# Substitutions in a nanobody designed against ApaG

The target is the Co2+/Mg2+ efflux protein ApaG from a Saprospiraceae bacterium.

Target sequence: MTSLTTKGVNVDIKVDFHTESDTDGRAGFIFIYHISIRNHNRFPVQLLSRHWRIFDSNGEVRYVDGEGVVGLQPIIEPDQIFDYSSFCNLSTELGTMSGTYTLENLHSGNLFEVDIPTFELATPAIMN

Starting nanobody, numbered sequentially along the chain: EVQLVESGGGLVQAGGSLRLSCVASGINIAHLLLAWYRQPPGNERDWVATILQDETLYADSVKGRFTVSRDNAKNTLYLQMNSLEPEDTATYYCWDFNRKIWGQGTLVTVSS

Computed backbone of the complex, before any changes:
Amino acid sequence: MTSLTTKGVNVDIKVDFHTESDTDGRAGFIFIYHISIRNHNRFPVQLLSRHWRIFDSNGEVRYVDGEGVVGLQPIIEPDQIFDYSSFCNLSTELGTMSGTYTLENLHSGNLFEVDIPTFELATPAIMN
Amino acid sequence: EVQLVESGGGLVQAGGSLRLSCVASGINIAHLLLAWYRQPPGNERDWVATILQDETLYADSVKGRFTVSRDNAKNTLYLQMNSLEPEDTATYYCWDFNRKIWGQGTLVTVSS
């Protein structure tokens, strides 16, 4: 479990290896990640967009940018949690993900970024 | 209370088709990471298919024969199973990765 708090917003991450899949004619390694976002601020925040950096141990780096998460731009009230799950495909058994969320302070209208701490994607075979 | 309820199982001849349904209550499935699993008699549960938004993944054993989909208006996940084989005989479960909830299962029996 990897955790980081930025500007009163905590991001907790758990990762599970799901399966090896032959996607697009090559072996792929599917990881499921579970993210919990807790708002410790006294104001509600809205998650507007995400930015991901994905590193595959073969040296490939790719970026994913999008509105919201899982088709939502959730509003997270003070002391509340928003949970979601998604997946990432790597070409190898080892890589990392990191990034940011862009949130809005709904009382002020100001935008701010929250860090997604770097977390490892690794199959059981690779881990000691 | 959050529940997933599978239905649509039954007895079908090899080569036939069947559509399974998983109706959710207490949660909105539109934004969830969902899957179908199956448990053959006397065996462990095996992954069948996964869906998130418009992205789908399939186990190699069912690619080209099975299709996972959802109808958000009905809050229902589907598994369309075509070209059924006796090896597809199992209890089929829907699974919600977000809340880690199983349904009760629906039995599919494929006769030779």

All structures and effects of substitutions described here are computed predictions, not measurements.

## Round 1: E55T and L57K

In the binder's CDR2, Glu55 rests against target Phe87, and Leu57 against target Ile30 and Phe87. According to the structural model, E55T with L57K greatly decreases binding. No reliable pose emerges. Lost nonpolar contact may be responsible, but neither substitution can be singled out.

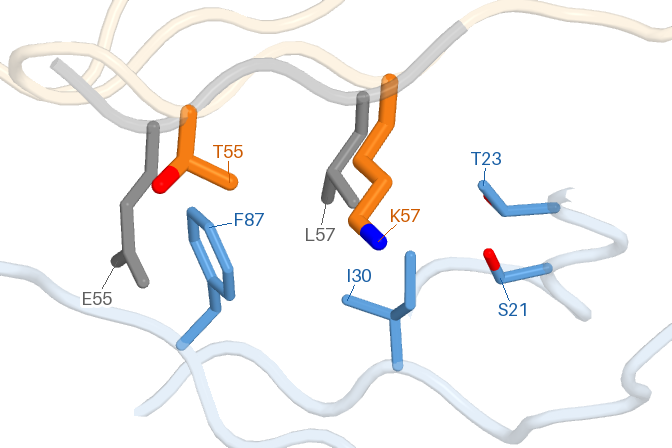
E55T and L57K near target Ile30 and Phe87, with old side chains gray, new ones orange and target residues blue. Throughout, dashed lines are the polar contacts of just the one model drawn; the text counts only contacts that most of the models share.

## Round 2: F97L

F97L replaces a CDR3 ring that lies against target His18 and Ile32. Predicted affinity falls far below that of the running best, still the starting design. The variant cannot be placed with confidence, suggesting that leucine is too small or the wrong shape here.

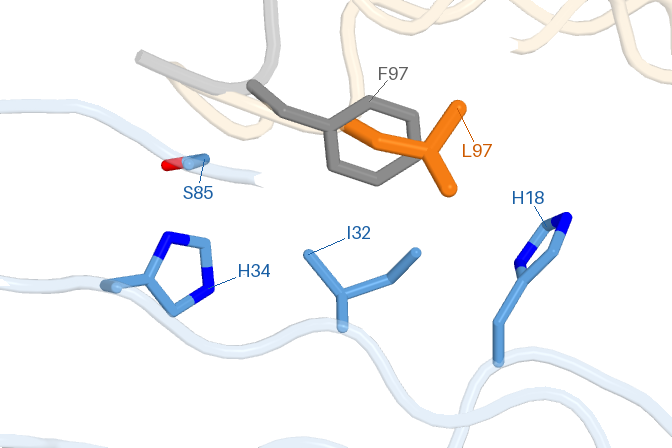
F97L beside target His18, Ile32, His34 and Ser85.

## Round 3: N98L

Asn98 in CDR3 only grazes target Asp83, Tyr84 and Ser85. The bottom line on N98L is improved predicted binding, and it is carried forward. Leucine settles against Asp83 and Tyr84, while binder Thr50 gains a hydrogen bond to target His18. A nonpolar side chain probably covers this stretch of strand better.

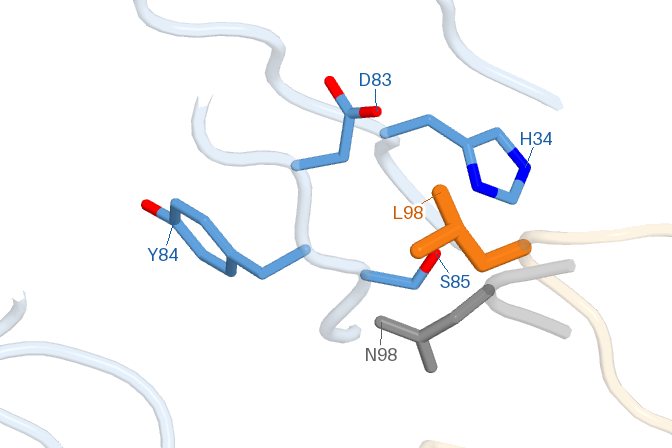
N98L beside target Asp83, Tyr84 and Ser85.

## Round 4: L52F

Leu52 in CDR2 contacts target Val70, Ser86 and Phe87. In the model, L52F decreases binding. Phenylalanine keeps those partners, but binder Leu33 and Leu57 both lose Phe87, so the larger ring may displace its neighbours.

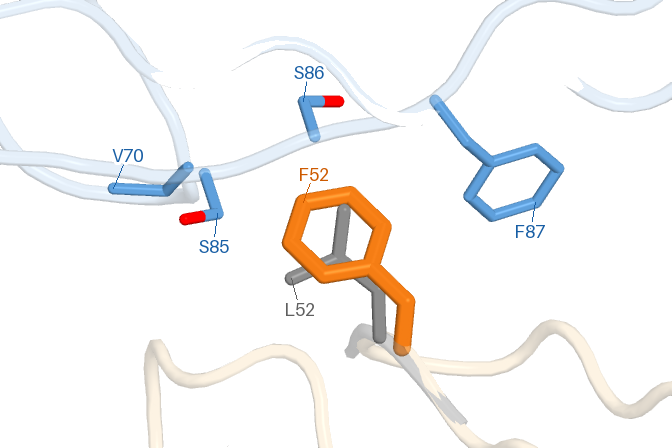
L52F among target Val70, Ser86 and Phe87.

## Round 5: L98R

L98R puts a positive charge where the binder's leucine meets target Asp83 and Tyr84. Computed affinity decreases relative to the running best. Arginine forms a salt bridge with Asp83 but gives up Tyr84. The ion pair apparently does not repay the lost packing.

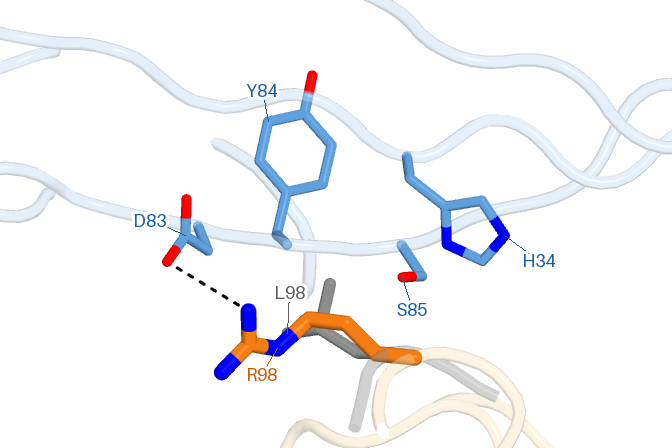
L98R with target Asp83 and Tyr84.

## Round 6: E55P

Binder Glu55 leans on target Phe87. For E55P, the prediction is much poorer binding. Proline hardly reaches Phe87, and binder Gln53 loses contact with target Val70. Proline restricts the backbone and may reshape CDR2.

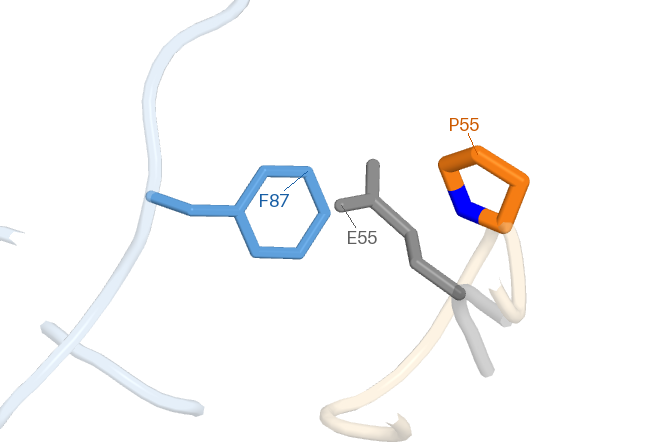
E55P next to target Phe87.

## Round 7: L52P

L52P replaces the binder leucine that touches target Val70, Ser86 and Phe87. According to the model, binding decreases sharply. The pose is uncertain; proline plausibly both removes packing and disturbs the backbone.

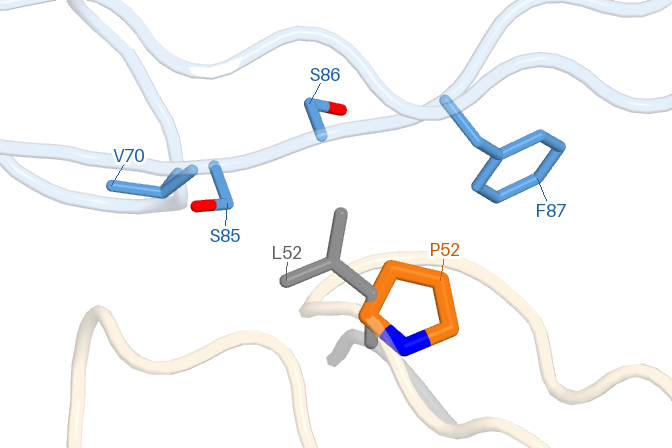
L52P with target Val70, Ser86 and Phe87.

## Round 8: N28T and E55W

Asn28 in CDR1 has no stable target contact, while binder Glu55 touches target Phe87. With N28T and E55W, predicted affinity increases, and both join the running best. Thr28 also lacks a stable contact, whereas Trp55 spans target Ile30 and Phe87. Binder Leu33 and Leu57 lose Phe87, and Leu57 picks up target Ser21. The broad indole on a hydrophobic patch is the likelier cause, though it is not tested alone.

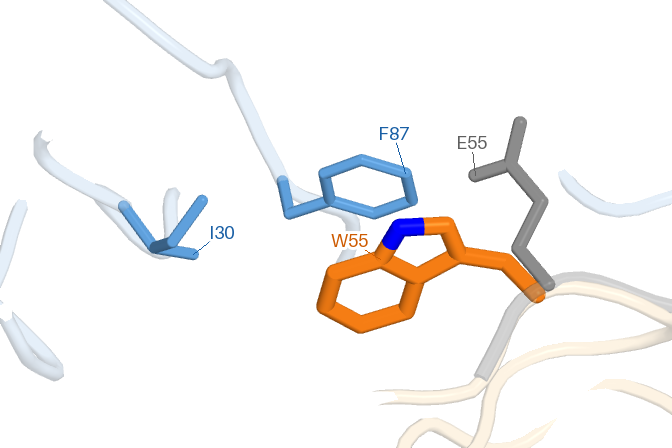
E55W beside target Ile30 and Phe87.

## Round 9: L52M and F97Y

Binder Leu52 meets target Val70, Ser86 and Phe87, and binder Phe97 meets target His18 and Ile32. The net prediction for L52M with F97Y is much poorer binding. Both keep their partners, and Tyr97 adds a hydrogen bond to His18, while binder Gln53 loses one to the target's Gly71 backbone. These contacts do not explain so large a drop.

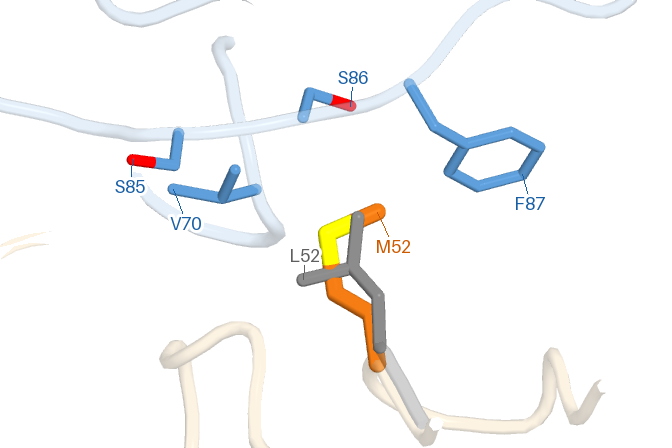
L52M among target Val70, Ser86 and Phe87.

## Round 10: K100R

Lys100 in CDR3 has no lasting contact with the target. In the model, K100R leaves binding essentially unaffected, and it is not kept. Arginine makes a salt bridge to target Asp16, whose benefit may be offset by the cost of shedding water.

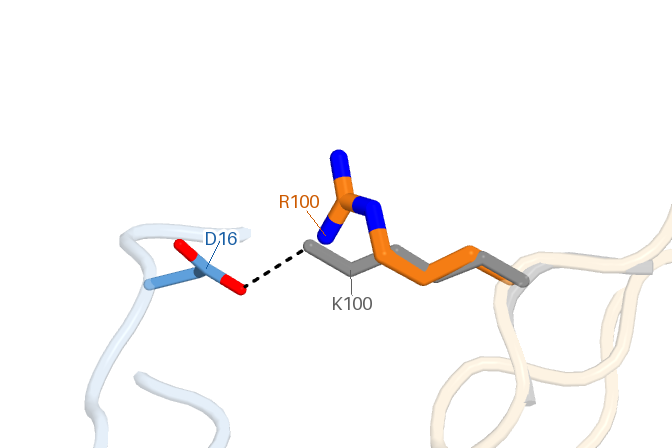
K100R near target Asp16.

## Round 11: L33I and W55S

Leu33 in CDR1 lies on target Ile32, Ser85 and Ser86, and binder Trp55 covers target Ile30 and Phe87. With L33I and W55S, expected affinity decreases. Ile33 keeps the same partners, but Ser55 only brushes Phe87. Binder His31 and Leu52 lose some packing, although Thr50 and Gln53 gain contacts. Removing the indole is a plausible cause, but L33I may contribute.

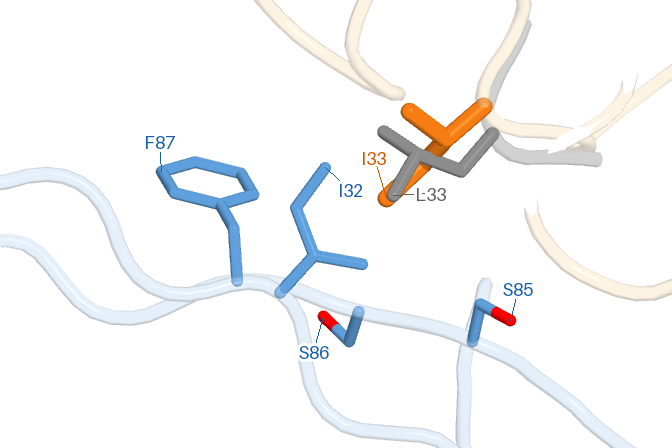
L33I beside target Ile32, Ser85 and Ser86.

## Round 12: L57V

Binder Leu57 now touches target Ser21 and Ile30. The bottom line on L57V is roughly unchanged predicted binding, so leucine stays. Valine retains Ile30 and loses Ser21, suggesting that the serine contact adds little.

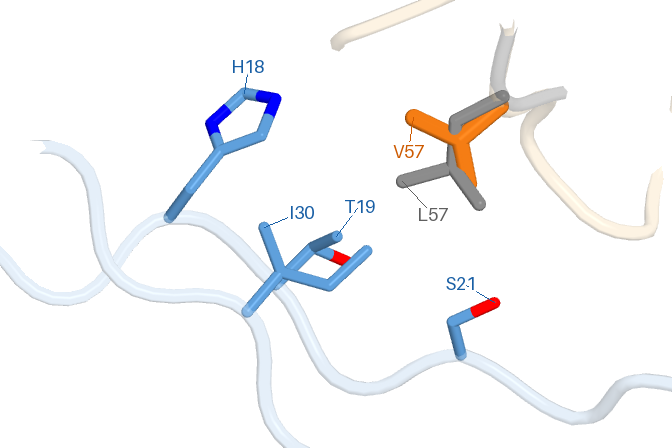
L57V with target Ser21 and Ile30.

## Round 13: L33I and L52F

Binder Leu33 contacts target Ile32, Ser85 and Ser86, and binder Leu52 contacts target Val70, Ser86 and Phe87. According to the model, L33I with L52F greatly decreases binding. Phe52 loses Ser86, binder Gln53 loses target Val70 and Gly71, and binder His31 also loses Gly71, though binder Leu98 gains Ser85. The pair may push the binder off the target's Val70 loop.

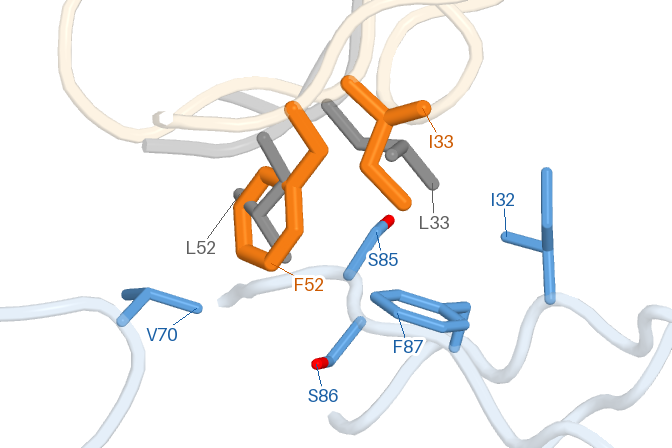
L33I and L52F among target Ile32, Val70, Ser86 and Phe87.

## Round 14: Q53L

Gln53 in CDR2 rests on target Val70 and hydrogen-bonds to the target's Gly71 backbone. With Q53L, predicted affinity increases, making this the running best. Leucine keeps Val70 and gives up the hydrogen bond. A hydrophobic partner for the valine seems worth more than a polar bond that competes with water.

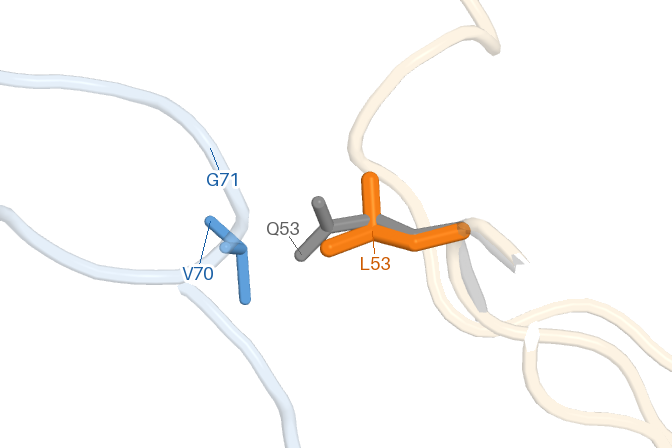
Q53L beside target Val70 and Gly71.

## Round 15: L33I and L98N

Binder Leu33 now touches target Ile32 and Ser85, and binder Leu98 touches target Asp83 and Tyr84. For L33I with L98N, the prediction is far poorer binding. No dependable pose results. Undoing the gain of round 3 probably contributes, while the share of L33I is unknown.

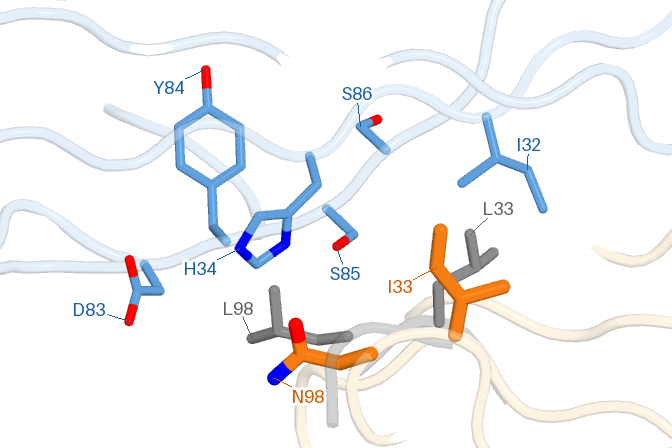
L33I and L98N with target Ile32, Asp83, Tyr84 and Ser85.

## Round 16: T50S and L57Y

In CDR2, Thr50 hydrogen-bonds to target His18 and Leu57 touches target Ser21. In the model, T50S with L57Y decreases binding steeply. The binder's placement is unreliable, so the cause is open: serine may be too mobile, or tyrosine too bulky.

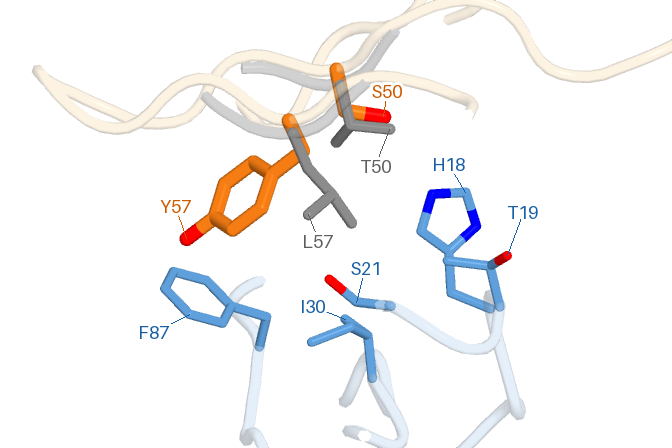
T50S and L57Y, laid onto the earlier design's pose, near target His18, Ser21 and Ile30.

## Round 17: L57H and L98M

Binder Leu57 meets target Ser21, and binder Leu98 meets target Asp83 and Tyr84. With L57H and L98M, computed affinity drops far below the running best. Those contacts persist, with His57 adding target Ile30 and Met98 adding target Ser85, so the contacts leave the loss unexplained.

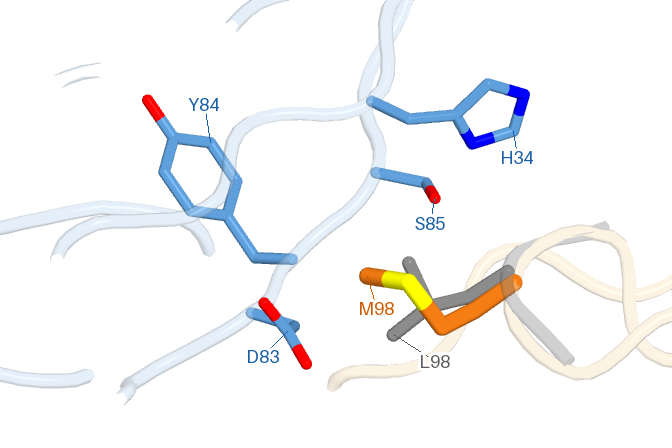
L98M beside target Asp83, Tyr84 and Ser85.

## Round 18: L52F

Binder Leu52 still contacts target Val70, Ser86 and Phe87, now with Leu53 and Trp55 in its own loop. The bottom line on L52F here is much poorer predicted binding. The ring keeps the same partners, but framework Lys63 loses its hydrogen bond to the target's Asp22 backbone. As in round 4, extra bulk may upset the fit elsewhere.

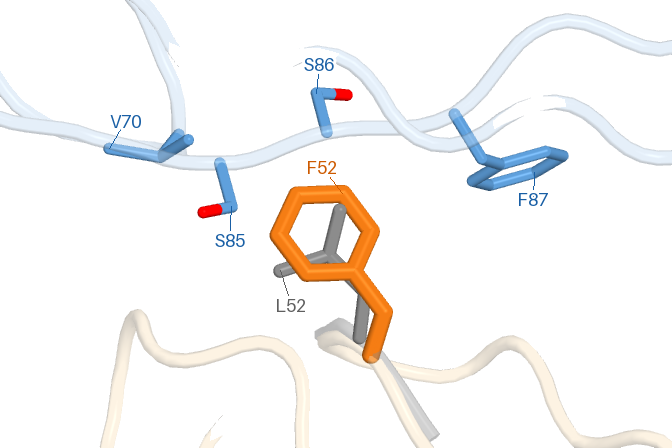
L52F with target Val70, Ser86 and Phe87.

## Round 19: L98S

L98S shortens the binder side chain lying against target Asp83 and Tyr84. According to the model, it decreases binding. Serine hydrogen-bonds to target Ser85 but loses both earlier partners, again suggesting that packing matters more here than a polar bond.

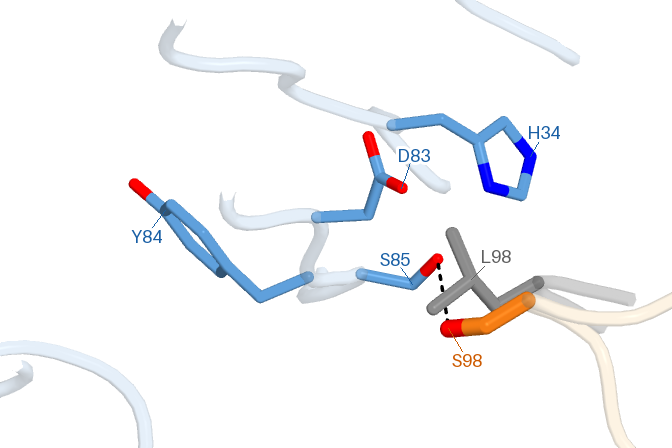
L98S near target Asp83, Tyr84 and Ser85.

## The final design and what ApaG wants

The best design carries N28T, Q53L, E55W and N98L. It has a confidently modelled interface and is predicted to bind far better than the starting nanobody.

Final sequence: EVQLVESGGGLVQAGGSLRLSCVASGITIAHLLLAWYRQPPGNERDWVATILLDWTLYADSVKGRFTVSRDNAKNTLYLQMNSLEPEDTATYYCWDFLRKIWGQGTLVTVSS

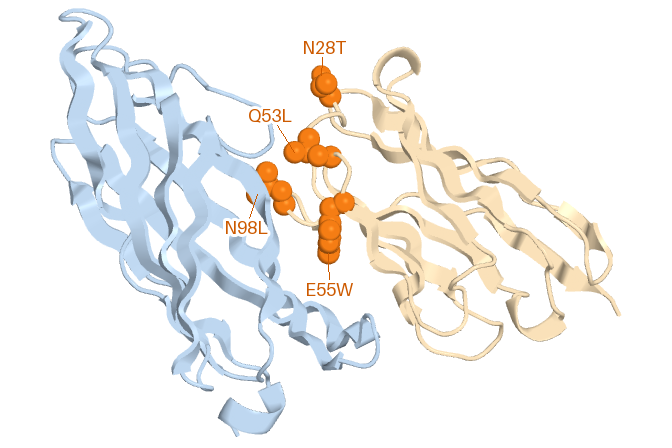
The final complex, with the target pale blue, the binder pale orange and side chains that differ from the start as orange spheres.

The predictions favor well-fitted hydrophobic side chains. In CDR2, that means Leu52 against target Val70, Ser86 and Phe87, Leu53 against Val70, and probably Trp55 across target Ile30 and Phe87. In CDR3, they favor phenylalanine at 97, over target His18 and Ile32, and leucine at 98, on target Asp83 and Tyr84.

Around these, binder Leu33 contacts target Ile32 and Ser85. Hydrogen bonds link binder His31 to the target's Val70 backbone, Trp47 and Thr50 to its His18, and Lys63 to its Asp22 backbone. None of these binder positions is varied alone, so their preferences are less certain.

The predictions argue against phenylalanine at binder position 52, proline at 52 or 55, leucine at 97, and polar or charged residues at 98. Position 57 tolerates valine, while lysine, tyrosine and histidine appear there only in pairs that fare badly. A new salt bridge or hydrogen bond does not by itself improve predicted binding, especially when it replaces nonpolar packing.